Substitutions in a minibinder against a bacterial DUF4143 domain-containing protein

Target, a bacterial DUF4143 domain-containing protein (possibly one domain of it): MVPLWFWRTVQGTEVDLLVEHGGRLIAIETKFTENPDHSALKGIKALKRFYGEALFEKGYIACRTQSPFPLDKDVEALPVSHIDQYLE

Starting binder: MDEEFEKAKEIAKKGDPSNEEMAEIARLIVNNPNKPELKKELLKILVEVAKNDPSFERFRPDLELVERKINEERFKRAAILFALLYMMARQ

The predicted pose of the binder on its target:
């Protein structure tokens, strides 16, 4: 089973990396910004509709912020340099 | 020779893999526990190509962090970090 892949719909909506963790999904987007806004959630929201919320564990926006902050109830923005610590 | 790693090296050397191709390279490294020398070589190619790419100039400190993970033989962490930096740099 492959634990990590790029996700894209037929309509072209994308999530940069999708990781399986404990039978559920972690989604990671990247944004070159210190302060991503709600537009960064577009792909993750599409992914949640496709797989259903029961299979969705967490979303991350890997970006240039100095420290993690919540962007949505189950999506957190975090420094890209720290991403691997969140995927253990 | 390992055909998957040879193909991945060729993709890395051309210097403009798609986001999907980069995720495939990262997956190959993450899912292969037993080929440390092949993983190290592939990661070094990726970093070297990125160091010569103008779109990565502002990511130089991040590439140095990837290099440290490679030298520490933390290849899974290096692969994931590099893939995300790559996708960010192409925005």
């Amino acid at each position: 089973m492959v634990p990590l892949w790029f996700w894209r719909t037929v309509q072209g909506t994308e999530v940069d990396l999708l990781v399986e963790h404990g039978g559920r999904l972690i989604a990671i987007e990247t944004k070159f910004t210190e302060n991503p806004d709600h537009s960064a959630l577009k792909g993750i929201k599409a992914l949640k509709r496709f797989y259903g919320e029961a299979l969705f564990e967490k979303g991350y926006i890997a970006c240039r912020t100095q420290s993690p902050f919540p962007l949505d109830k189950d999506v957190e923005a975090l420094p890209v340099s720290h991403i691997d610590q969140y995927l253990e | 020779m390992d055909e998957e790693f040879e193909k991945a090296k060729e993709i890395a050397k051309k210097g403009d893999p798609s986001n999907e191709e980069m995720a495939e390279i990262a997956r190959l490294i993450v899912n292969n526990p037993n080929k440390p020398e092949l993983k190290k070589e592939l990661l070094k190619i990726l970093v070297e190509v990125a160091k010569n790419d103008p779109s990565f100039e502002r990511f130089r400190p991040d590439l140095e962090l990837v290099e440290r993970k490679i030298n520490e033989e933390r290849f899974k962490r290096a692969a994931i970090l590099f893939a995300l930096l790559y996708m960010m740099a192409r925005q």

Nothing here was measured; all structures and outcomes are computed predictions.

1. Taken as a pair, N31E+R58S appeared to favor predicted binding and became the baseline. On binder helix 2, Asn31 had grazed target Val2, while Glu31 also brushed target Pro3 and Leu4. Binder loop residue Arg58 had rested on target Phe32, whereas Ser58 only skimmed that ring and target Arg64. Such faint contacts did not explain the gain.

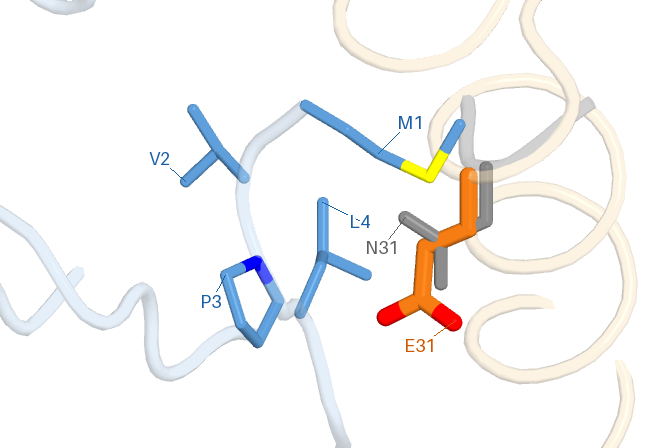
N31E near target Met1 through Leu4, with the old side chain gray, the new one orange and target residues blue. These views use one predicted model apiece and draw its polar contacts as dashes; the text counts only contacts that most of the models share.

2. So here was the deal with A23L+M88Q: it was predicted to bind far worse. On binder helix 2, Leu23 met target Phe6 as alanine had. On helix 5, Gln88 hydrogen-bonded to the backbone of target Lys31 and Ala62 but lost methionine's packing against target Cys63, Arg64 and Val80. Polar bonds may have been poor compensation, though Leu23 could share the blame.

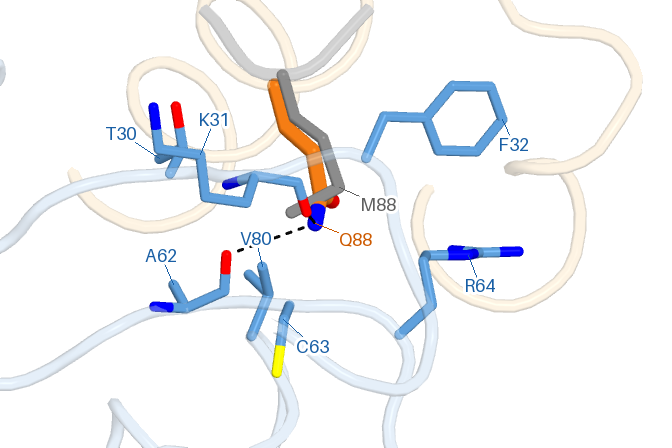
M88Q among target Lys31, Ala62, Cys63, Arg64 and Val80.

3. For A23H+L65E, the computed effect on binding was strongly unfavorable. Binder His23 only grazed target Phe6 and Leu17, and Glu65 on helix 4 lost leucine's contact with target Ser81. As with Leu23, binder Asn19 came off target Phe6, suggesting that bulk at position 23 disturbed its neighbors.

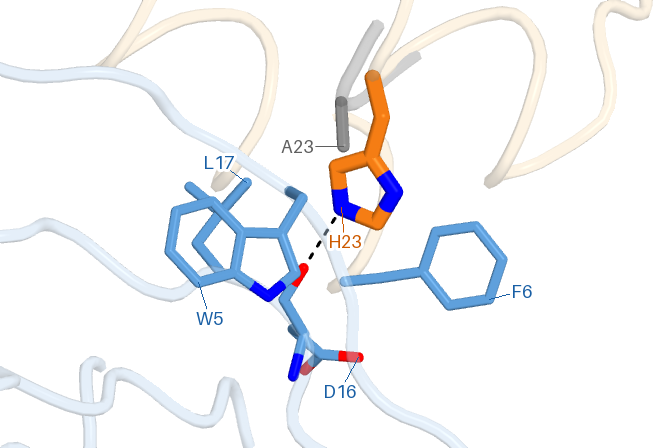
A23H beside target Phe6 and Leu17.

4. A23E+L85V was likely a large setback for predicted binding. Val85 on binder helix 5 kept leucine's contact with target Val80. Binder Glu23 still touched target Phe6, but binder Asn19 and Glu20 both stopped packing there. A larger, charged side chain plausibly suited that aromatic surface poorly.

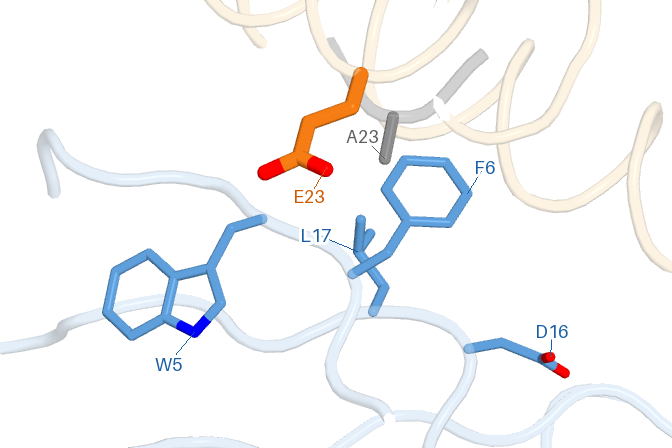
A23E near target Trp5, Phe6 and Asp16.

5. Once the binder acquired N32Q+R77H+Q91I, the modelled complex was much less stable. Binder loop position 32 had no lasting contact either way. His77 on helix 5 lost arginine's salt bridges to target Asp84 and Glu88. At the binder's C-terminus, Gln91 had hydrogen-bonded to target Thr30 and Phe32; isoleucine, whose side chain cannot do that, found no steady partner.

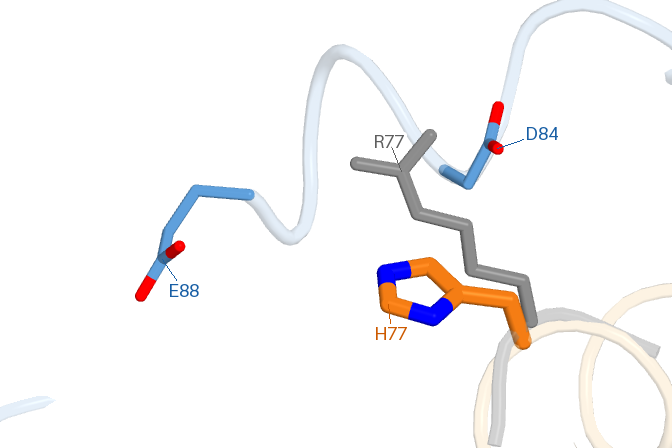
R77H with target Asp84 and Glu88.

6. Here A23Q+F59Y+R77Y sharply lowered predicted binding. Binder Gln23 added a hydrogen bond to the backbone of target Asp16, but binder Asn19 again left target Phe6. In the binder loop, Tyr59 kept phenylalanine's contacts with target Phe32 and Arg64, while Tyr77 traded two salt bridges for packing. Crowding at 23 or lost charge at 77 could have been responsible.

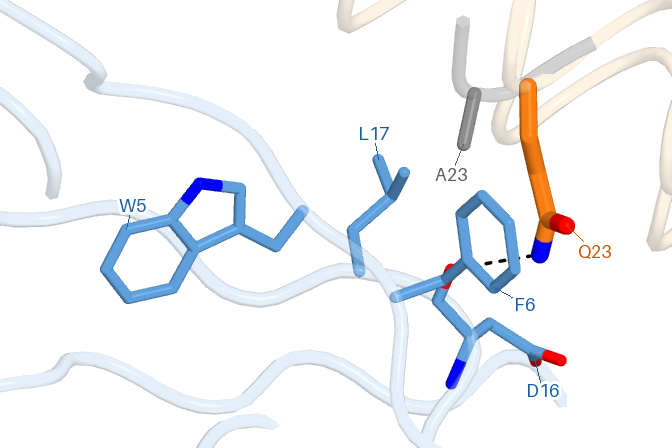
A23Q beside target Phe6 and Asp16.

7. Taken together, E31Q+K69V+L85Y appeared to favor binding in the prediction, and this variant became the baseline. Binder Gln31 brushed only target Val2, Val69 on helix 4 gave up a salt bridge to target Asp84, and Tyr85 stayed on target Val80. Elsewhere, binder Arg74 paired with target Glu88, the binder's Ser58 backbone hydrogen-bonded to target Arg64, and binder Arg77 bonded to the backbone of target Ser81. The benefit may have been indirect, and no single substitution could be credited.

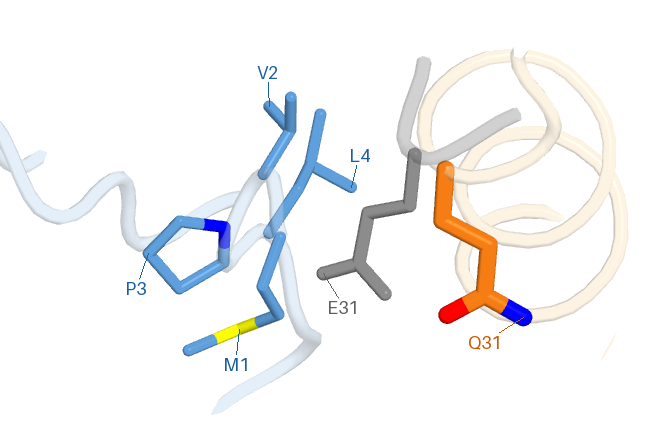
E31Q near target Met1 through Leu4.

8. The deal with L84F+Y85F+M87I was much weaker predicted binding. All three sat on binder helix 5. Leu84 had nestled against target Leu17, Ile28, Thr30 and Val80; Phe84 exchanged the last for target Trp5 and Ile83. Binder Phe85 kept target Val80, while position 87 moved from target Asp16 to Trp5 and Phe6. Binder Arg27 lost its hydrogen bond to target Leu4, so the new shapes may have unsettled helix 2.

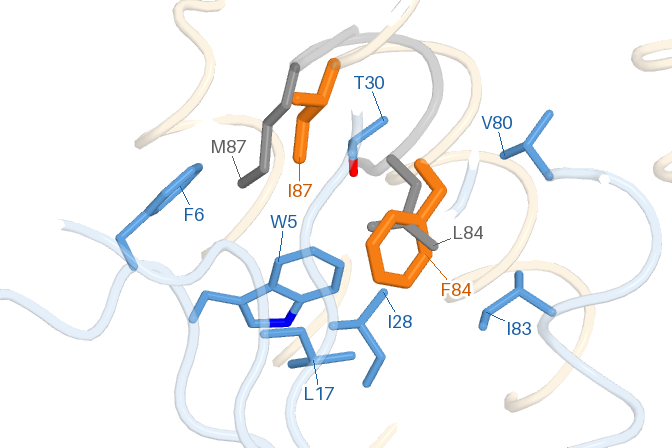
L84F+M87I among target Trp5, Phe6, Leu17, Ile28 and Val80.

9. The predicted effect of F59M+I80N+L84I was heavily unfavorable. Binder Met59 stayed on target Phe32. On helix 5, Asn80 hydrogen-bonded to the backbone of target Leu87 but lost target Leu4, and binder Ile84 no longer reached target Ile28 or Thr30. Added polarity and altered branching probably loosened this hydrophobic cluster.

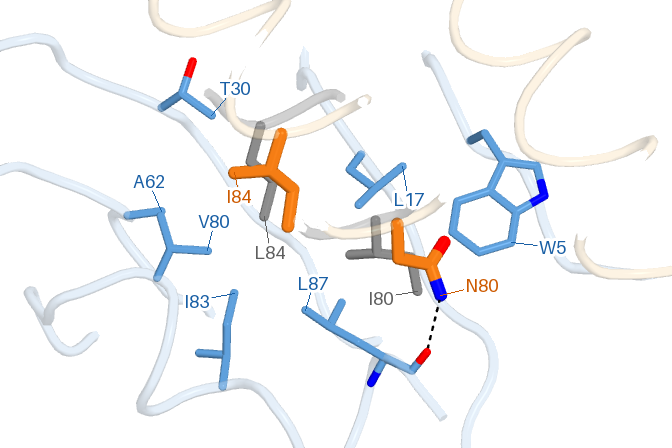
I80N+L84I with target Leu17, Thr30, Val80 and Leu87.

10. A23S+R74W+I80S was likely a major setback, going by the prediction. In the baseline, binder Ala23 touched target Phe6, loop residue Arg74 paired with target Glu88, and Ile80 lay against target Leu4 and Leu87. The variant could not be placed reliably on the target, leaving no new contacts to interpret.

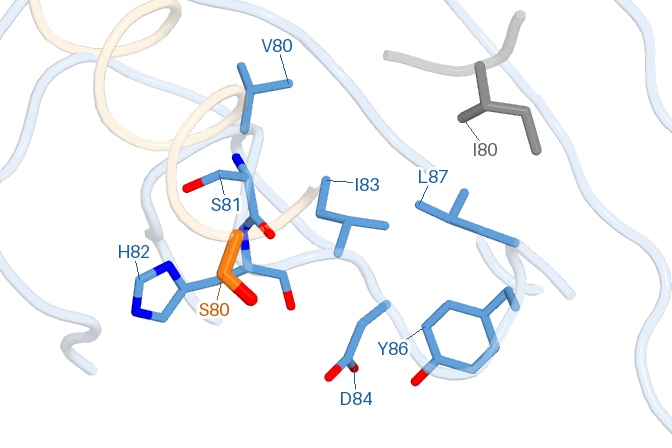
I80S laid onto the baseline's pose, near target Ile83, Tyr86 and Leu87.

11. With R74L+L84A+Q91Y in the binder, the complex was expected to be far less stable. Binder Leu74 lost the salt bridge to target Glu88, and Ala84 scarcely reached the hydrophobic patch leucine had covered. Binder Tyr91 merely grazed target Lys31, without glutamine's hydrogen bonds. Any of these losses could have mattered.

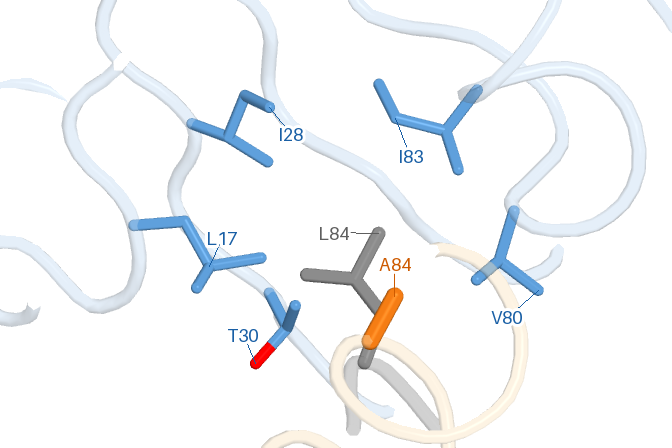
L84A facing target Leu17, Ile28, Thr30, Val80 and Ile83.

12. Here R27K+D62L+F75W cut modelled binding steeply. On binder helix 2, Lys27 still lay against target Leu4 but lacked arginine's hydrogen bond to its backbone. Leu62 on helix 4 forfeited the salt bridge to target Arg64. Position 75 on helix 5 had no stable contact before or after, making the two lost polar links the likelier causes.

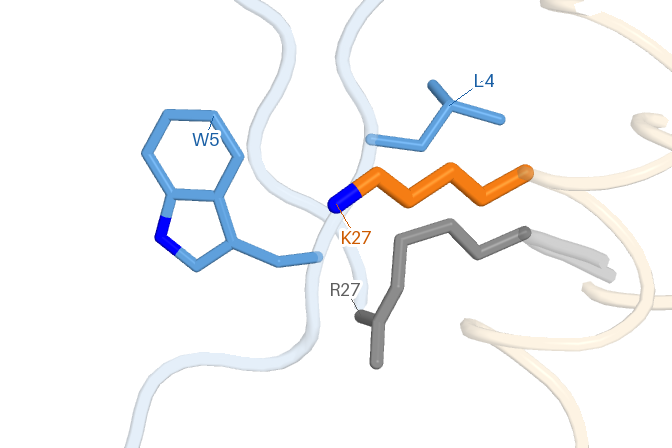
R27K beside target Leu4 and Trp5.

13. Taken as a pair, N19D+R77D appeared to disfavor predicted binding. Asp19 on binder helix 2 kept target Phe6 but sat near target Glu14 and Asp16. Binder Asp77 lost the hydrogen bond to target Ser81 and approached target Asp84. Repulsion between like charges was a reasonable explanation at both sites.

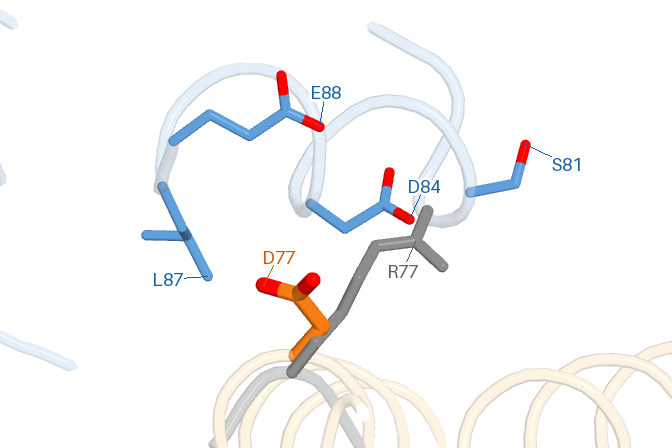
R77D with target Ser81, Asp84, Leu87 and Glu88.

14. So here was the story with V30I+R77E+I80S: it was computed to bind much worse. On binder helix 2, Val30 had skimmed target Val2 and Leu4, whereas Ile30 leaned on target Trp5, and binder Arg27 left target Leu4. Binder Ser80 lost that leucine too, and Glu77 lay against target Asp84, presumably an unwelcome meeting of acids.

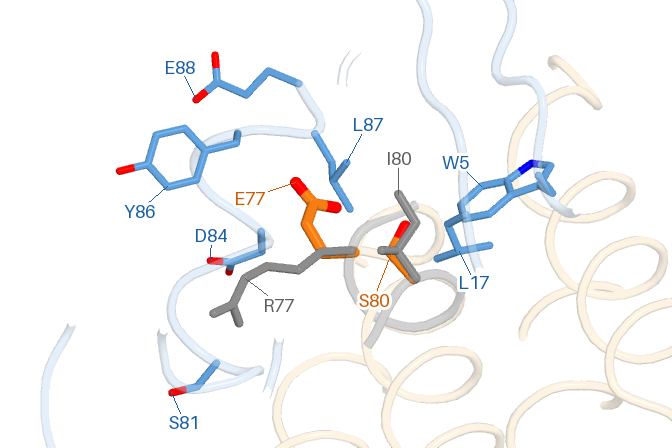
R77E+I80S near target Ser81, Asp84, Leu87 and Glu88.

15. For F59H+R74W, the predicted effect came out strongly unfavorable. Binder His59, more polar than phenylalanine, hardly met target Phe32, and Trp74 lost the salt bridge to target Glu88. The binder also shifted on the target, suggesting that one or both original residues had helped position it.

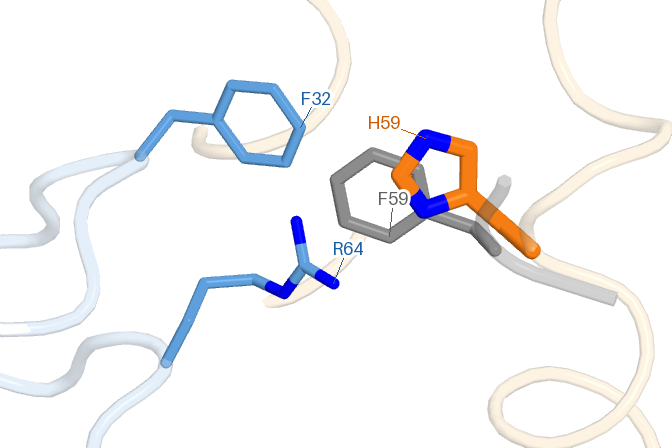
F59H beside target Phe32 and Arg64.

16. A26L+F59E+Y85A was likely a severe setback for modelled binding. Leu26 on binder helix 2 made fuller contact with target Leu4 than alanine had. Binder Glu59 left target Phe32 for a salt bridge to target Arg64, and Ala85 fell short of target Val80. The new contacts apparently could not offset losses that included two aromatic side chains.

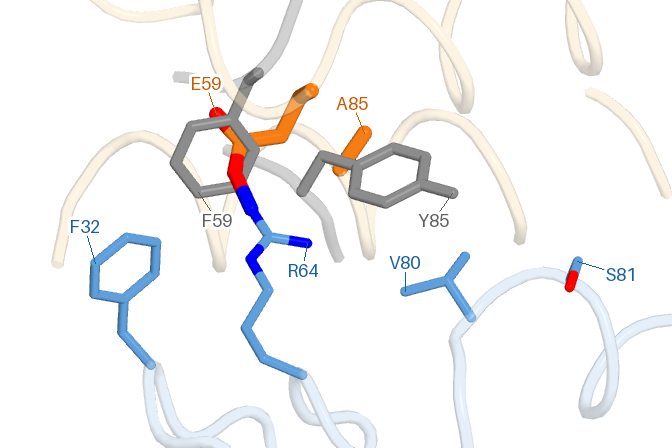
F59E+Y85A with target Phe32, Arg64, Val80 and Ser81.

17. Assuming the binder took on R77Q+Y85F+M88L, the complex was predicted to be much less stable. Binder Gln77 lost the hydrogen bond to target Ser81, Phe85 stayed on target Val80, and Leu88 lost target Cys63. Branched leucine may have fitted less well than flexible methionine, though the missing charge at 77 or hydroxyl at 85 could also have counted.

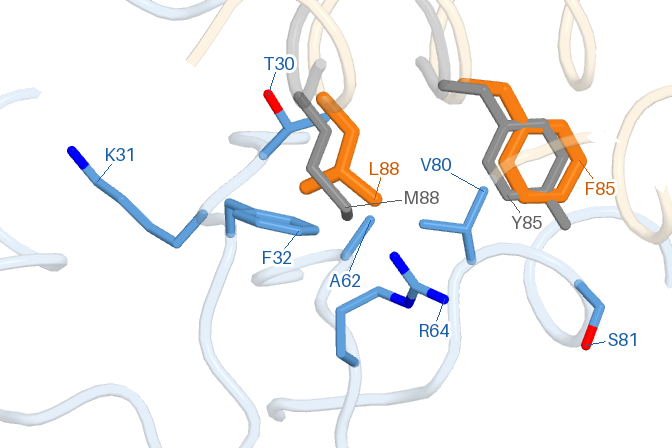
Y85F+M88L among target Thr30, Phe32, Arg64 and Val80.

18. Here R77Q+L84F greatly lowered expected binding. Binder Gln77 rested on target Asp84 in place of arginine's contacts, and binder Phe84 again swapped target Val80 for Trp5 and Ile83. In both Phe84 variants, binder Arg27 and Ile80 lost interactions with target Leu4, which suggested that the ring was too bulky.

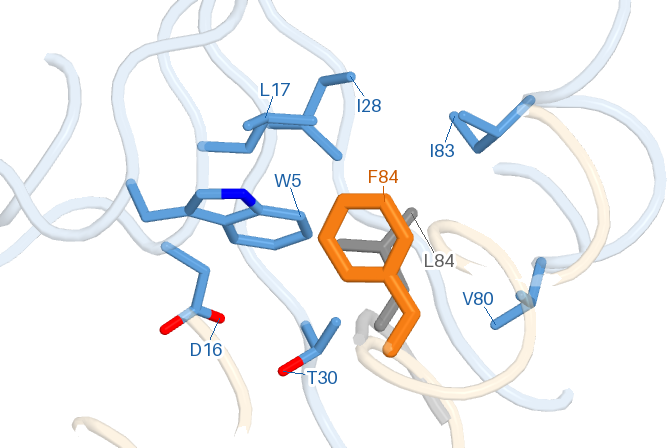
L84F among target Trp5, Leu17, Ile28, Thr30 and Ile83.

19. Taken as a set, E20D+M88Y+Q91M appeared to disfavor predicted binding strongly. Glu20 on binder helix 2 had touched target Phe6 and paired with target Arg8, while binder Met88 and Gln91 had gripped target Thr30 through Phe32. No trustworthy arrangement of the complex emerged, so crowding by tyrosine and lost hydrogen bonds remained guesses.

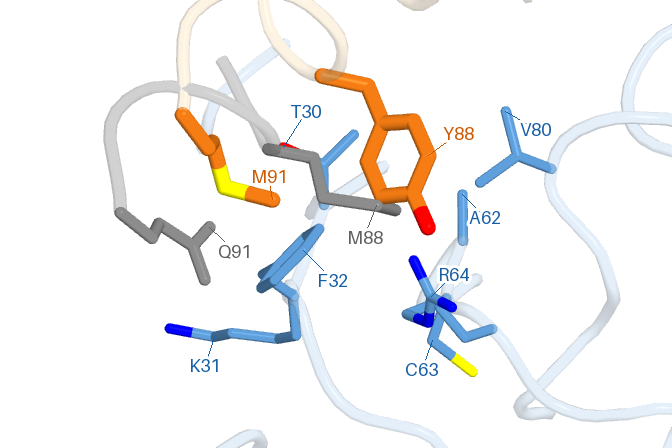
M88Y+Q91M near target Thr30, Lys31, Phe32 and Cys63.

The best design overall was variant 7, which carried N31Q+R58S+K69V+L85Y relative to the start and had a confidently predicted interface.

Final binder: MDEEFEKAKEIAKKGDPSNEEMAEIARLIVQNPNKPELKKELLKILVEVAKNDPSFESFRPDLELVERVINEERFKRAAILFALYYMMARQ

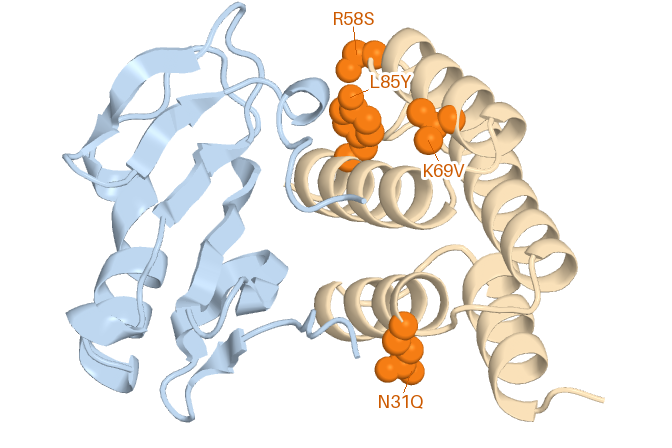
The final complex, with the target pale blue, the binder pale orange and side chains differing from the start as orange spheres.

The predictions favored a binder whose helix 5 presented well-fitted hydrophobic side chains: Ile80 against target Leu4 and Leu87, Leu84 against target Leu17, Ile28 and Thr30, Leu81 and Tyr85 on target Val80, and Met88 beside target Phe32 and Cys63. On the flanks, they favored the binder's small Ala23 against target Phe6 and aromatic Phe59 against target Phe32.

Around that core, the preferred design used binder Gln91 and Arg27 to hydrogen-bond to the target's backbone, binder Glu20 and Asp62 to pair with target Arg8 and Arg64, and binder Arg74 and Arg77 to face the target's acidic end. Variants fared worse in the predictions when they enlarged binder position 23, reshaped 84 or 88, made 80 polar, or replaced Phe59, Arg77 or Gln91. Because every variant combined substitutions, these preferences were inferences from recurring patterns.